# Sequence changes in a minibinder against a bacterial CN hydrolase domain-containing protein

The target is a bacterial CN hydrolase domain-containing protein.

Target sequence: MWFPETTRTLAAMGAEVILHPTMTDTIDRDIELSIARTNAAVNQCYFFDINGAGALGNGRSIVVGPSGDVIHQAGTGEEVMPIEVDMNRVRRERETGLRGLGQPLKSFRERRVDFSVYRSENGSTAFLDTLGPLAKPLRADVEEY

Starting binder sequence: DDEAVLEVDIEPLEDGRFRLFVRVVSPRAAEAASVTLDGEEDRVRVQVVSEDGEEVPVRVRVSS

In silico complex, binder last:
């Protein structure tokens, strides 16, 4: 889910429900919940961000509807519960948009912007090359003498 | 059996509605994956797509 491009690609190919397994046991979960809601809203799909609990992660799975509405927010414990999805809702909202003017998939189809960052043969990623290598997080597990 | 990351039980309902039971069963694949449901004529079609091109094992059961 950290790559918005992945979710948009699936939605543009017709995905109506996206299931995303995650294994988060850090403070990043709050941001991931916000990203899940955004993914659902901007791609007009159901988005299930299913996080592990206990040894697998810190729980807090979220299910979001195609308008960005939170359908269910799980606690930190292990939960299994049925979620009803309505494909007709997805299709209607993709056609008419969110209240106001939200028709994100139609807007994406009609876009006039050429996103050169995705073309493999150009050098539009030169800034990214200035960033250092990916780093593993350091844990401040122990401070001792 | 394959070592699945997700288990999805799908119960078709009326009029293009479905009841889903979704759980993580293995943390092996941390990368994003998706399952696409195709509700054409109340049929369920599942597509598994990985962000990084690796297969993400998903166990899917459709009950009727």
């Amino acid at each position: 889910m950290w790559f918005p491009e992945t979710t948009r690609t699936l939605a543009a190919m017709g995905a109506e429900v996206i299931l995303h397994p995650t294994m988060t046991d850090t403070i990043d979960r709050d941001i991931e919940l916000s990203i899940a809601r955004t993914n659902a809203a901007v791609n007009q799909c159901y988005f299930f961000d299913i996080n592990g609990a206990g040894a697998l992660g810190n729980g807090r799975s979220i299910v979001v509807g195609p308008s960005g509405d939170v359908i269910h927010q799980a606690g930190t414990g292990e939960e299994v519960m049925p979620i009803e999805v309505d494909m007709n809702r997805v299709r209607r909202e993709r056609e008419t948009g969110l209240r106001g003017l939200g028709q994100p998939l139609k807007s994406f189809r009609e876009r006039r912007v050429d996103f050169s960052v995705y073309r493999s043969e150009n050098g539009s990623t030169a800034f990214l090359d200035t960033l250092g290598p990916l780093a593993k997080p350091l844990r401040a597990d122990v401070e001792e003498y | 059996d394959d070592e699945a990351v997700l288990e999805v039980d799908i119960e078709p309902l009326e009029d293009g509605r479905f009841r889903l039971f979704v759980r993580v069963v293995s943390p092996r694949a941390a990368e994003a994956a998706s399952v696409t449901l195709d509700g054409e004529e109340d049929r369920v079609r599942v597509q598994v797509v990985s962000e990084d091109g690796e297969e993400v094992p998903v166990r899917v059961r459709v009950s009727s």

Every structure and outcome here is a computed prediction, not a measurement.

## 1. T36L

The first candidate carries T36L, in the binder's third strand, and ranks level with its parent, the starting design. Threonine rests against target A15, whereas leucine meets the neighbouring G14. The larger side chain seems merely to trade one contact for another, and is not kept.

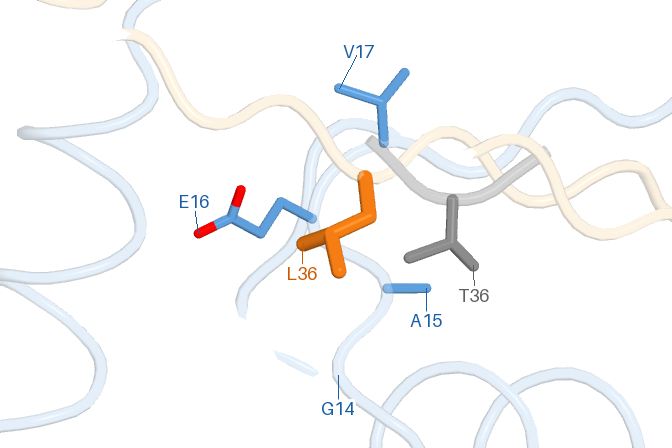
T36L beside target G14 and A15, with the old side chain gray, the new one orange and target residues blue. Here and below, any dashes link polar atoms that lie close in one sampled model; the discussion ignores those that don't recur across predictions.

## 2. R19I and F21N

Together, R19I and F21N in the second strand are predicted to be harmless. Isoleucine still touches target P82 but gives up arginine's salt bridge to target E84, while asparagine only grazes the proline that phenylalanine covers. Neither original side chain appears essential, but with no gain the parent stays.

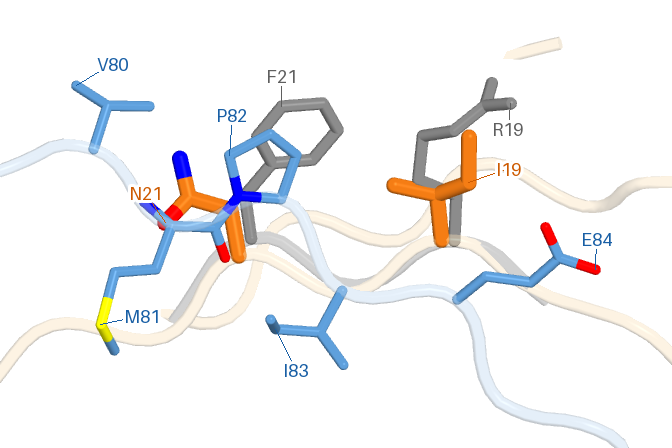
R19I and F21N along target residues V80 to E84.

## 3. V24I, A33V and V35I

Combining V24I in the second strand with A33V and V35I in the third leaves the ranking about the same. Binder I24 adds target N51 to its contacts. Binder V33 forms a backbone hydrogen bond with target L19, and binder I35 pairs likewise with target E16 and V17. These additions bring no net benefit, and the changes are dropped.

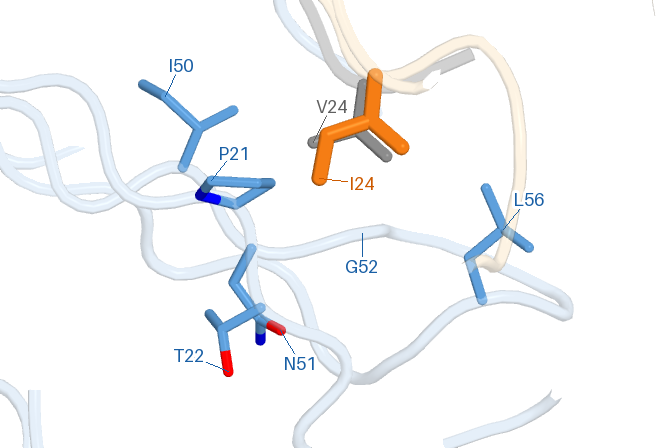
V24I near target P21, I50 and N51.

## 4. L20I and D38I

With L20I in the second strand and D38I in the third, the candidate ranks better and becomes the parent. Binder I20 retains the backbone pairing with target I83 and the contact with F48, and also reaches target L19 and V85. Binder D38 has no stable partner, whereas I38 lies against target G14 and A15. Isoleucine is both hydrophobic and strand-favouring, which may suit either site, but the two contributions cannot be separated.

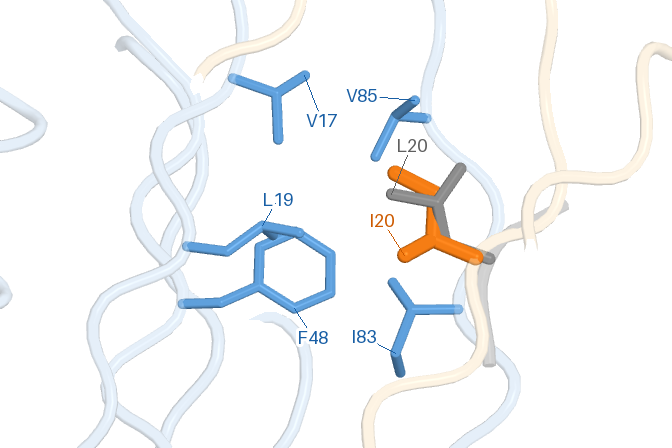
L20I among target L19, F48, I83 and V85.

## 5. V22A and E51L

V22A in the second strand and E51L in a loop make little difference to the ranking and are not retained. Alanine still touches target I50 but falls short of target L19, and leucine meets target T6 as glutamate does. This part of the hydrophobic face seems to tolerate some trimming.

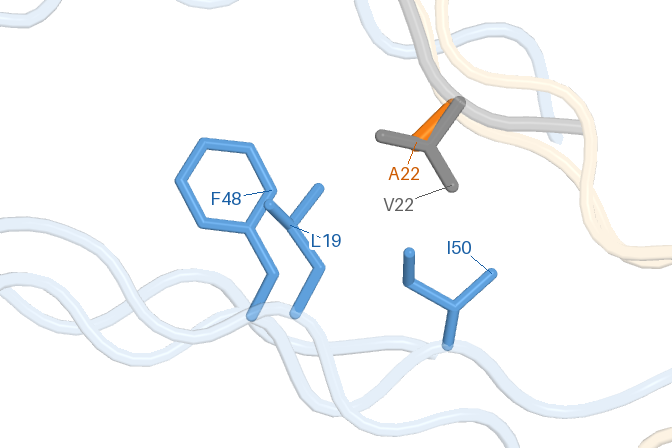
V22A facing target L19, F48 and I50.

## 6. P27V, T36Y and L37I

The helix change P27V, with T36Y and L37I in the third strand, is predicted to be harmful, so the parent stands. Each position keeps its target partners: L56 for position 27, L10 and A15 for 36, and E16 and V17 for 37. The contacts do not explain the decline.

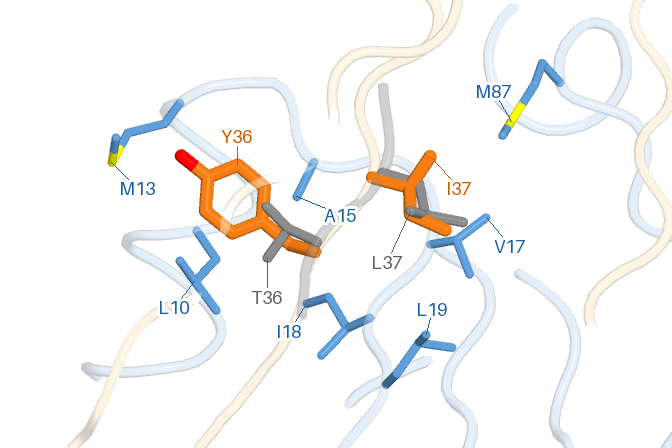
L37I and T36Y near target L10, A15 and V17.

## 7. D15P, A29G and S34V

A candidate bearing D15P in a loop, A29G in the helix and S34V in the third strand ranks alongside the parent and does not replace it. Proline preserves the backbone hydrogen bond to target N88, while glycine loses alanine's contact with target M23. Valine exchanges serine's hydrogen bond to target H20 for packing against W2 and H20. Gains and losses may cancel.

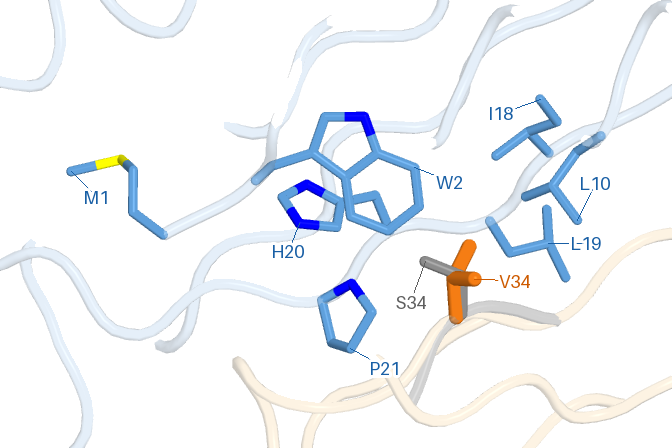
S34V beside target W2 and H20.

## 8. F21A

On its own, F21A is predicted to be harmless, though it is not adopted. The ring of this second-strand residue lies over target P82, and alanine only skims V80 to P82. As with the earlier asparagine, the ring appears dispensable.

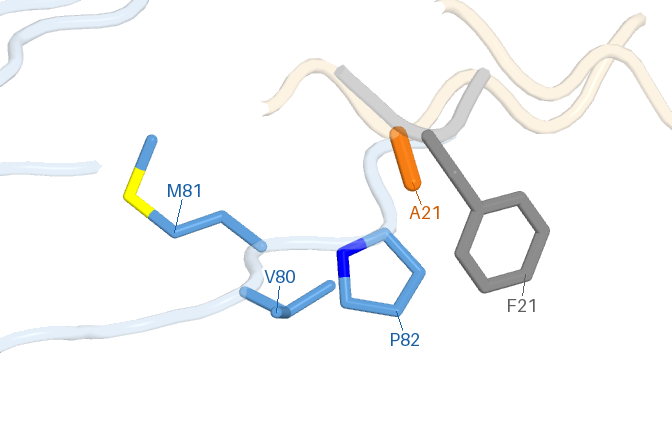
F21A opposite target V80, M81 and P82.

## 9. L13Y, I20V and L37R

L13Y, I20V and L37R, in the first three strands respectively, rank far worse and are discarded. Tyrosine gains a hydrogen bond to target E84, but valine loses target L19, and arginine loses both the backbone pairing with target E16 and V17 and the packing against V17. The binder shifts, and its V35 no longer pairs with target L19. A charge at hydrophobic position 37 is a likely cause, although it is not tested alone.

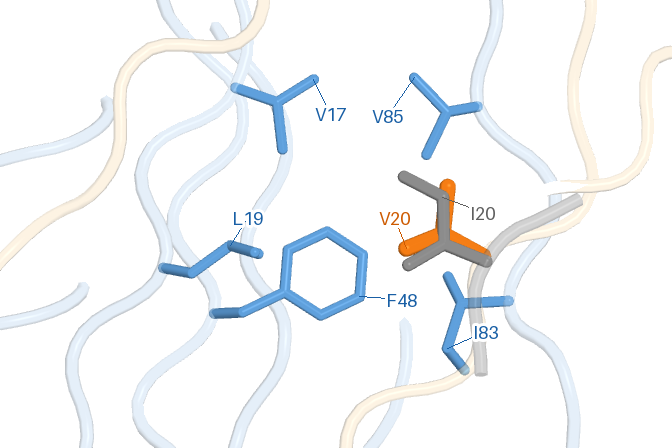
I20V among target L19, F48, I83 and V85.

## 10. L6K

The single first-strand change L6K is predicted to be very harmful and is rejected. Leucine sits against target P21, whereas the lysine variant cannot be placed reliably on the target at all. This nonpolar site probably accommodates a charge poorly.

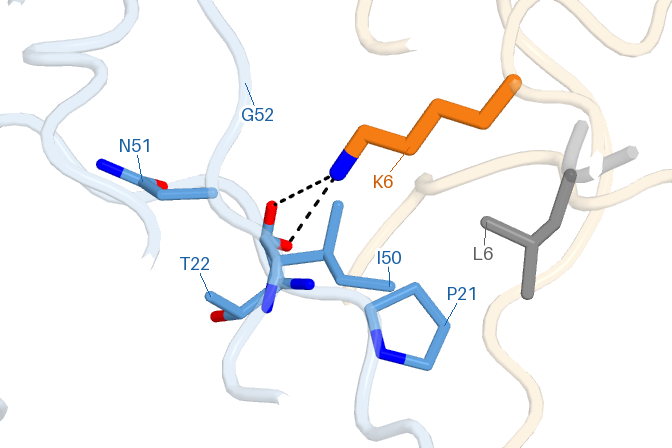
L6K near target P21 and I50.

## 11. A29F and G39H

Pairing A29F in the helix with G39H in the third strand gives a candidate that ranks worse, leaving the parent in place. Phenylalanine fails to keep alanine's contact with target M23. Histidine maintains the backbone hydrogen bonds to target E16 and R91 and adds packing against M87 and R91. Since A29G also loses M23 without evident cost, added bulk at either site is a more plausible cause than that lost contact.

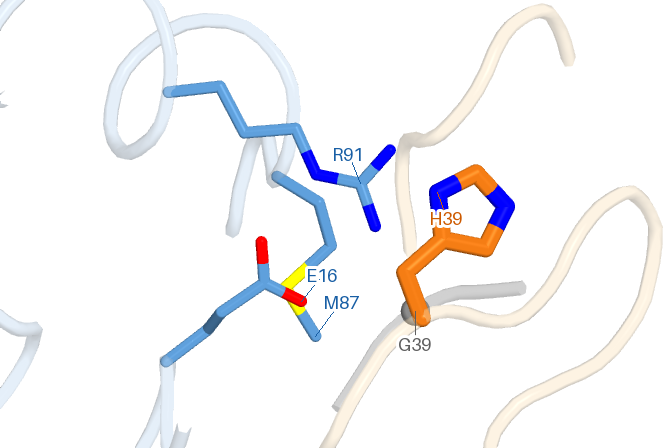
G39H beside target E16, M87 and R91.

## 12. F21L and G39R

The strand changes F21L and G39R leave the rank essentially unchanged and are not carried forward. Leucine spreads across target V80, M81 and P82. Arginine keeps glycine's backbone bonds, touches target M87 and hydrogen-bonds to N88. Position 39 thus seems to have room for a long side chain without needing one.

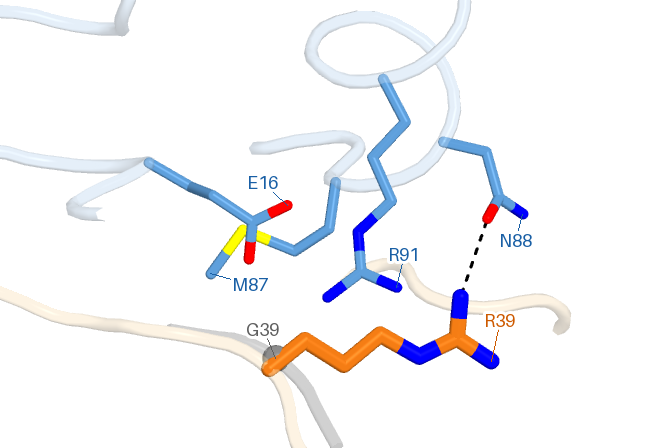
G39R with target E16, M87, N88 and R91.

## 13. G16E, F18V and R19L

G16E in a loop, with F18V and R19L in the second strand, ranks far worse, and the parent remains. The new glutamate forms a salt bridge with target R91, and valine retains phenylalanine's partners, target V85 and M87. Leucine loses target P82 and the salt bridge to E84. Because that bridge is also lost in the neutral second candidate, suspicion falls more on removing the ring or the flexible glycine, though the contacts cannot decide.

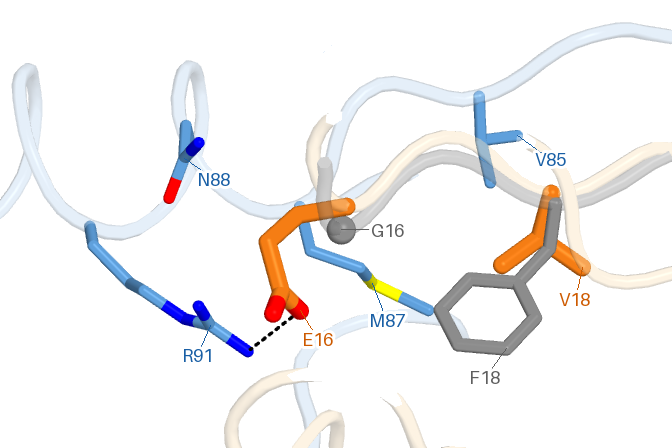
G16E and F18V near target V85, M87, N88 and R91.

## 14. S34A

S34A alone, in the third strand, is predicted to be helpful and yields the new parent. Serine's hydrogen bond to target H20 gives way to a methyl contact with target W2, while the backbone of binder A33 now bonds to H20. A small nonpolar residue may let the strand settle more favourably. Valine also reaches W2 in the seventh candidate, but with more bulk, accompanying changes and no such backbone bond.

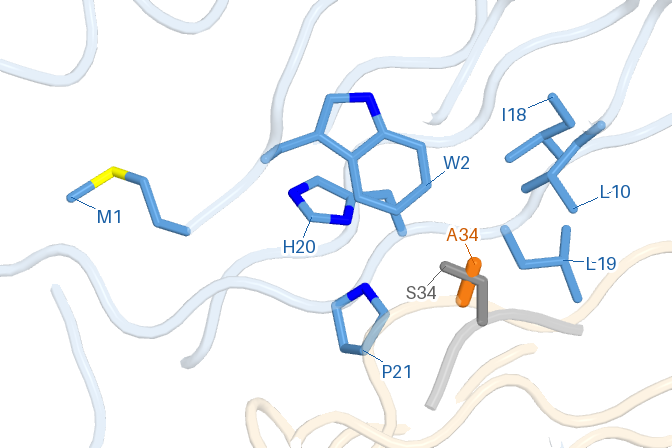
S34A beside target W2 and H20.

## 15. F18Y, V24I and A33E

Adding F18Y and V24I in the second strand and A33E in the third produces a candidate that ranks better, and all three are kept. Tyrosine packs against target V85 as well as M87. Isoleucine holds target I50 and exchanges G52 for M23 and N51, while glutamate preserves the backbone bond to target H20. Binder L37 also gains target L19. Fuller packing may explain the gain, but V24I is also part of the neutral third candidate, and no single change can be credited.

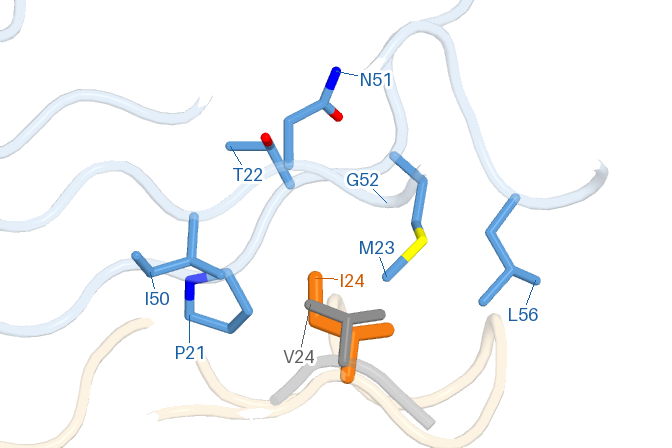
V24I among target M23, I50, N51 and G52.

## 16. L6F, G16D and E33Q

The strand changes L6F and E33Q, with G16D in the loop, are predicted to be harmless but do not displace the parent. Phenylalanine reaches target L19 as well as P21, and aspartate forms a salt bridge with target R91. Glutamine touches target W2 and bonds to the M1 backbone, while binder L37 loses target L19. Tolerance of an acid at position 16 points tentatively to F18V as the liability in the thirteenth candidate.

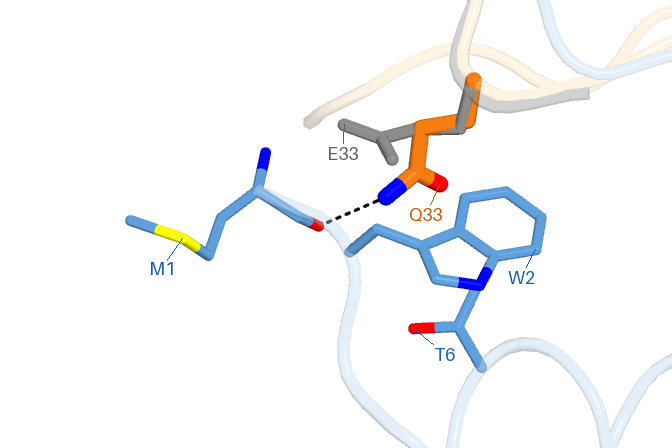
E33Q near target M1, W2 and T6.

## 17. L6I and E33Q

L6I with E33Q ranks worse and is set aside. Isoleucine still meets target P21, and glutamine keeps only the backbone bond to target H20. Binder L37 again loses target L19. The preceding neutral candidate shares both that loss and E33Q, so isoleucine's branching near the backbone may fit position 6 poorly, although the contacts do not show this.

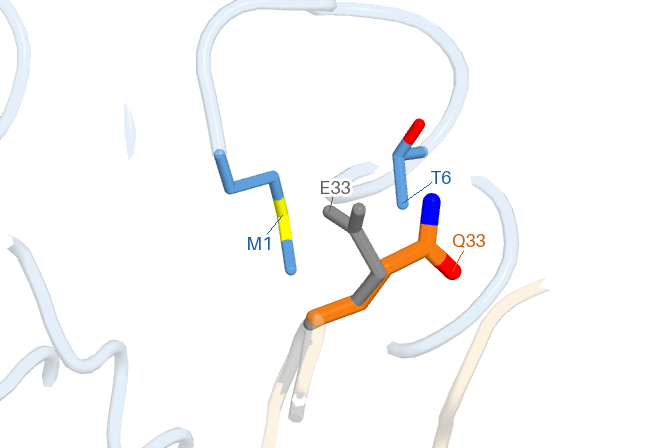
E33Q beside target M1 and T6.

## The final design and what the target favours

The best design is the fifteenth candidate, carrying F18Y, L20I, V24I, A33E, S34A and D38I. It ranks far better than the start, and its interface is predicted with confidence.

Final binder sequence: DDEAVLEVDIEPLEDGRYRIFVRIVSPRAAEAEAVTLIGEEDRVRVQVVSEDGEEVPVRVRVSS

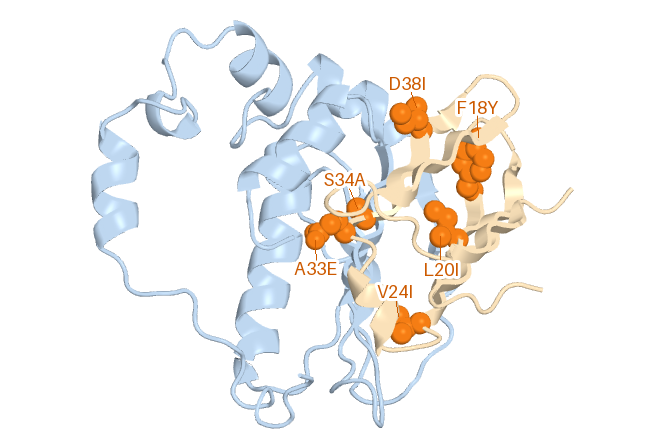
The final complex, with the target pale blue, the binder pale orange and side chains that differ from the start as orange spheres.

The predictions favour a binder that pairs its backbone with two target strands: positions 16, 18 and 20 with target M87, V85 and I83, and positions 33 to 39 with target H20 to E16. Between them, they favour hydrophobic side chains against target V17, L19, P21, F48, I50 and V85. On the binder, this means leucine or perhaps phenylalanine at 6, an aromatic ring at 18 and leucine at 37. Isoleucines at 20, 24 and 38 belong to improved combinations, while alanine at 34 is the only gain shown in isolation.

Binder positions 19 and 21 appear permissive, and extra salt bridges or side-chain hydrogen bonds at the edges bring no evident advantage. The predictions argue most directly against lysine at 6 and, less certainly, against arginine at 37, valine at 18 and isoleucine at 6 or 37.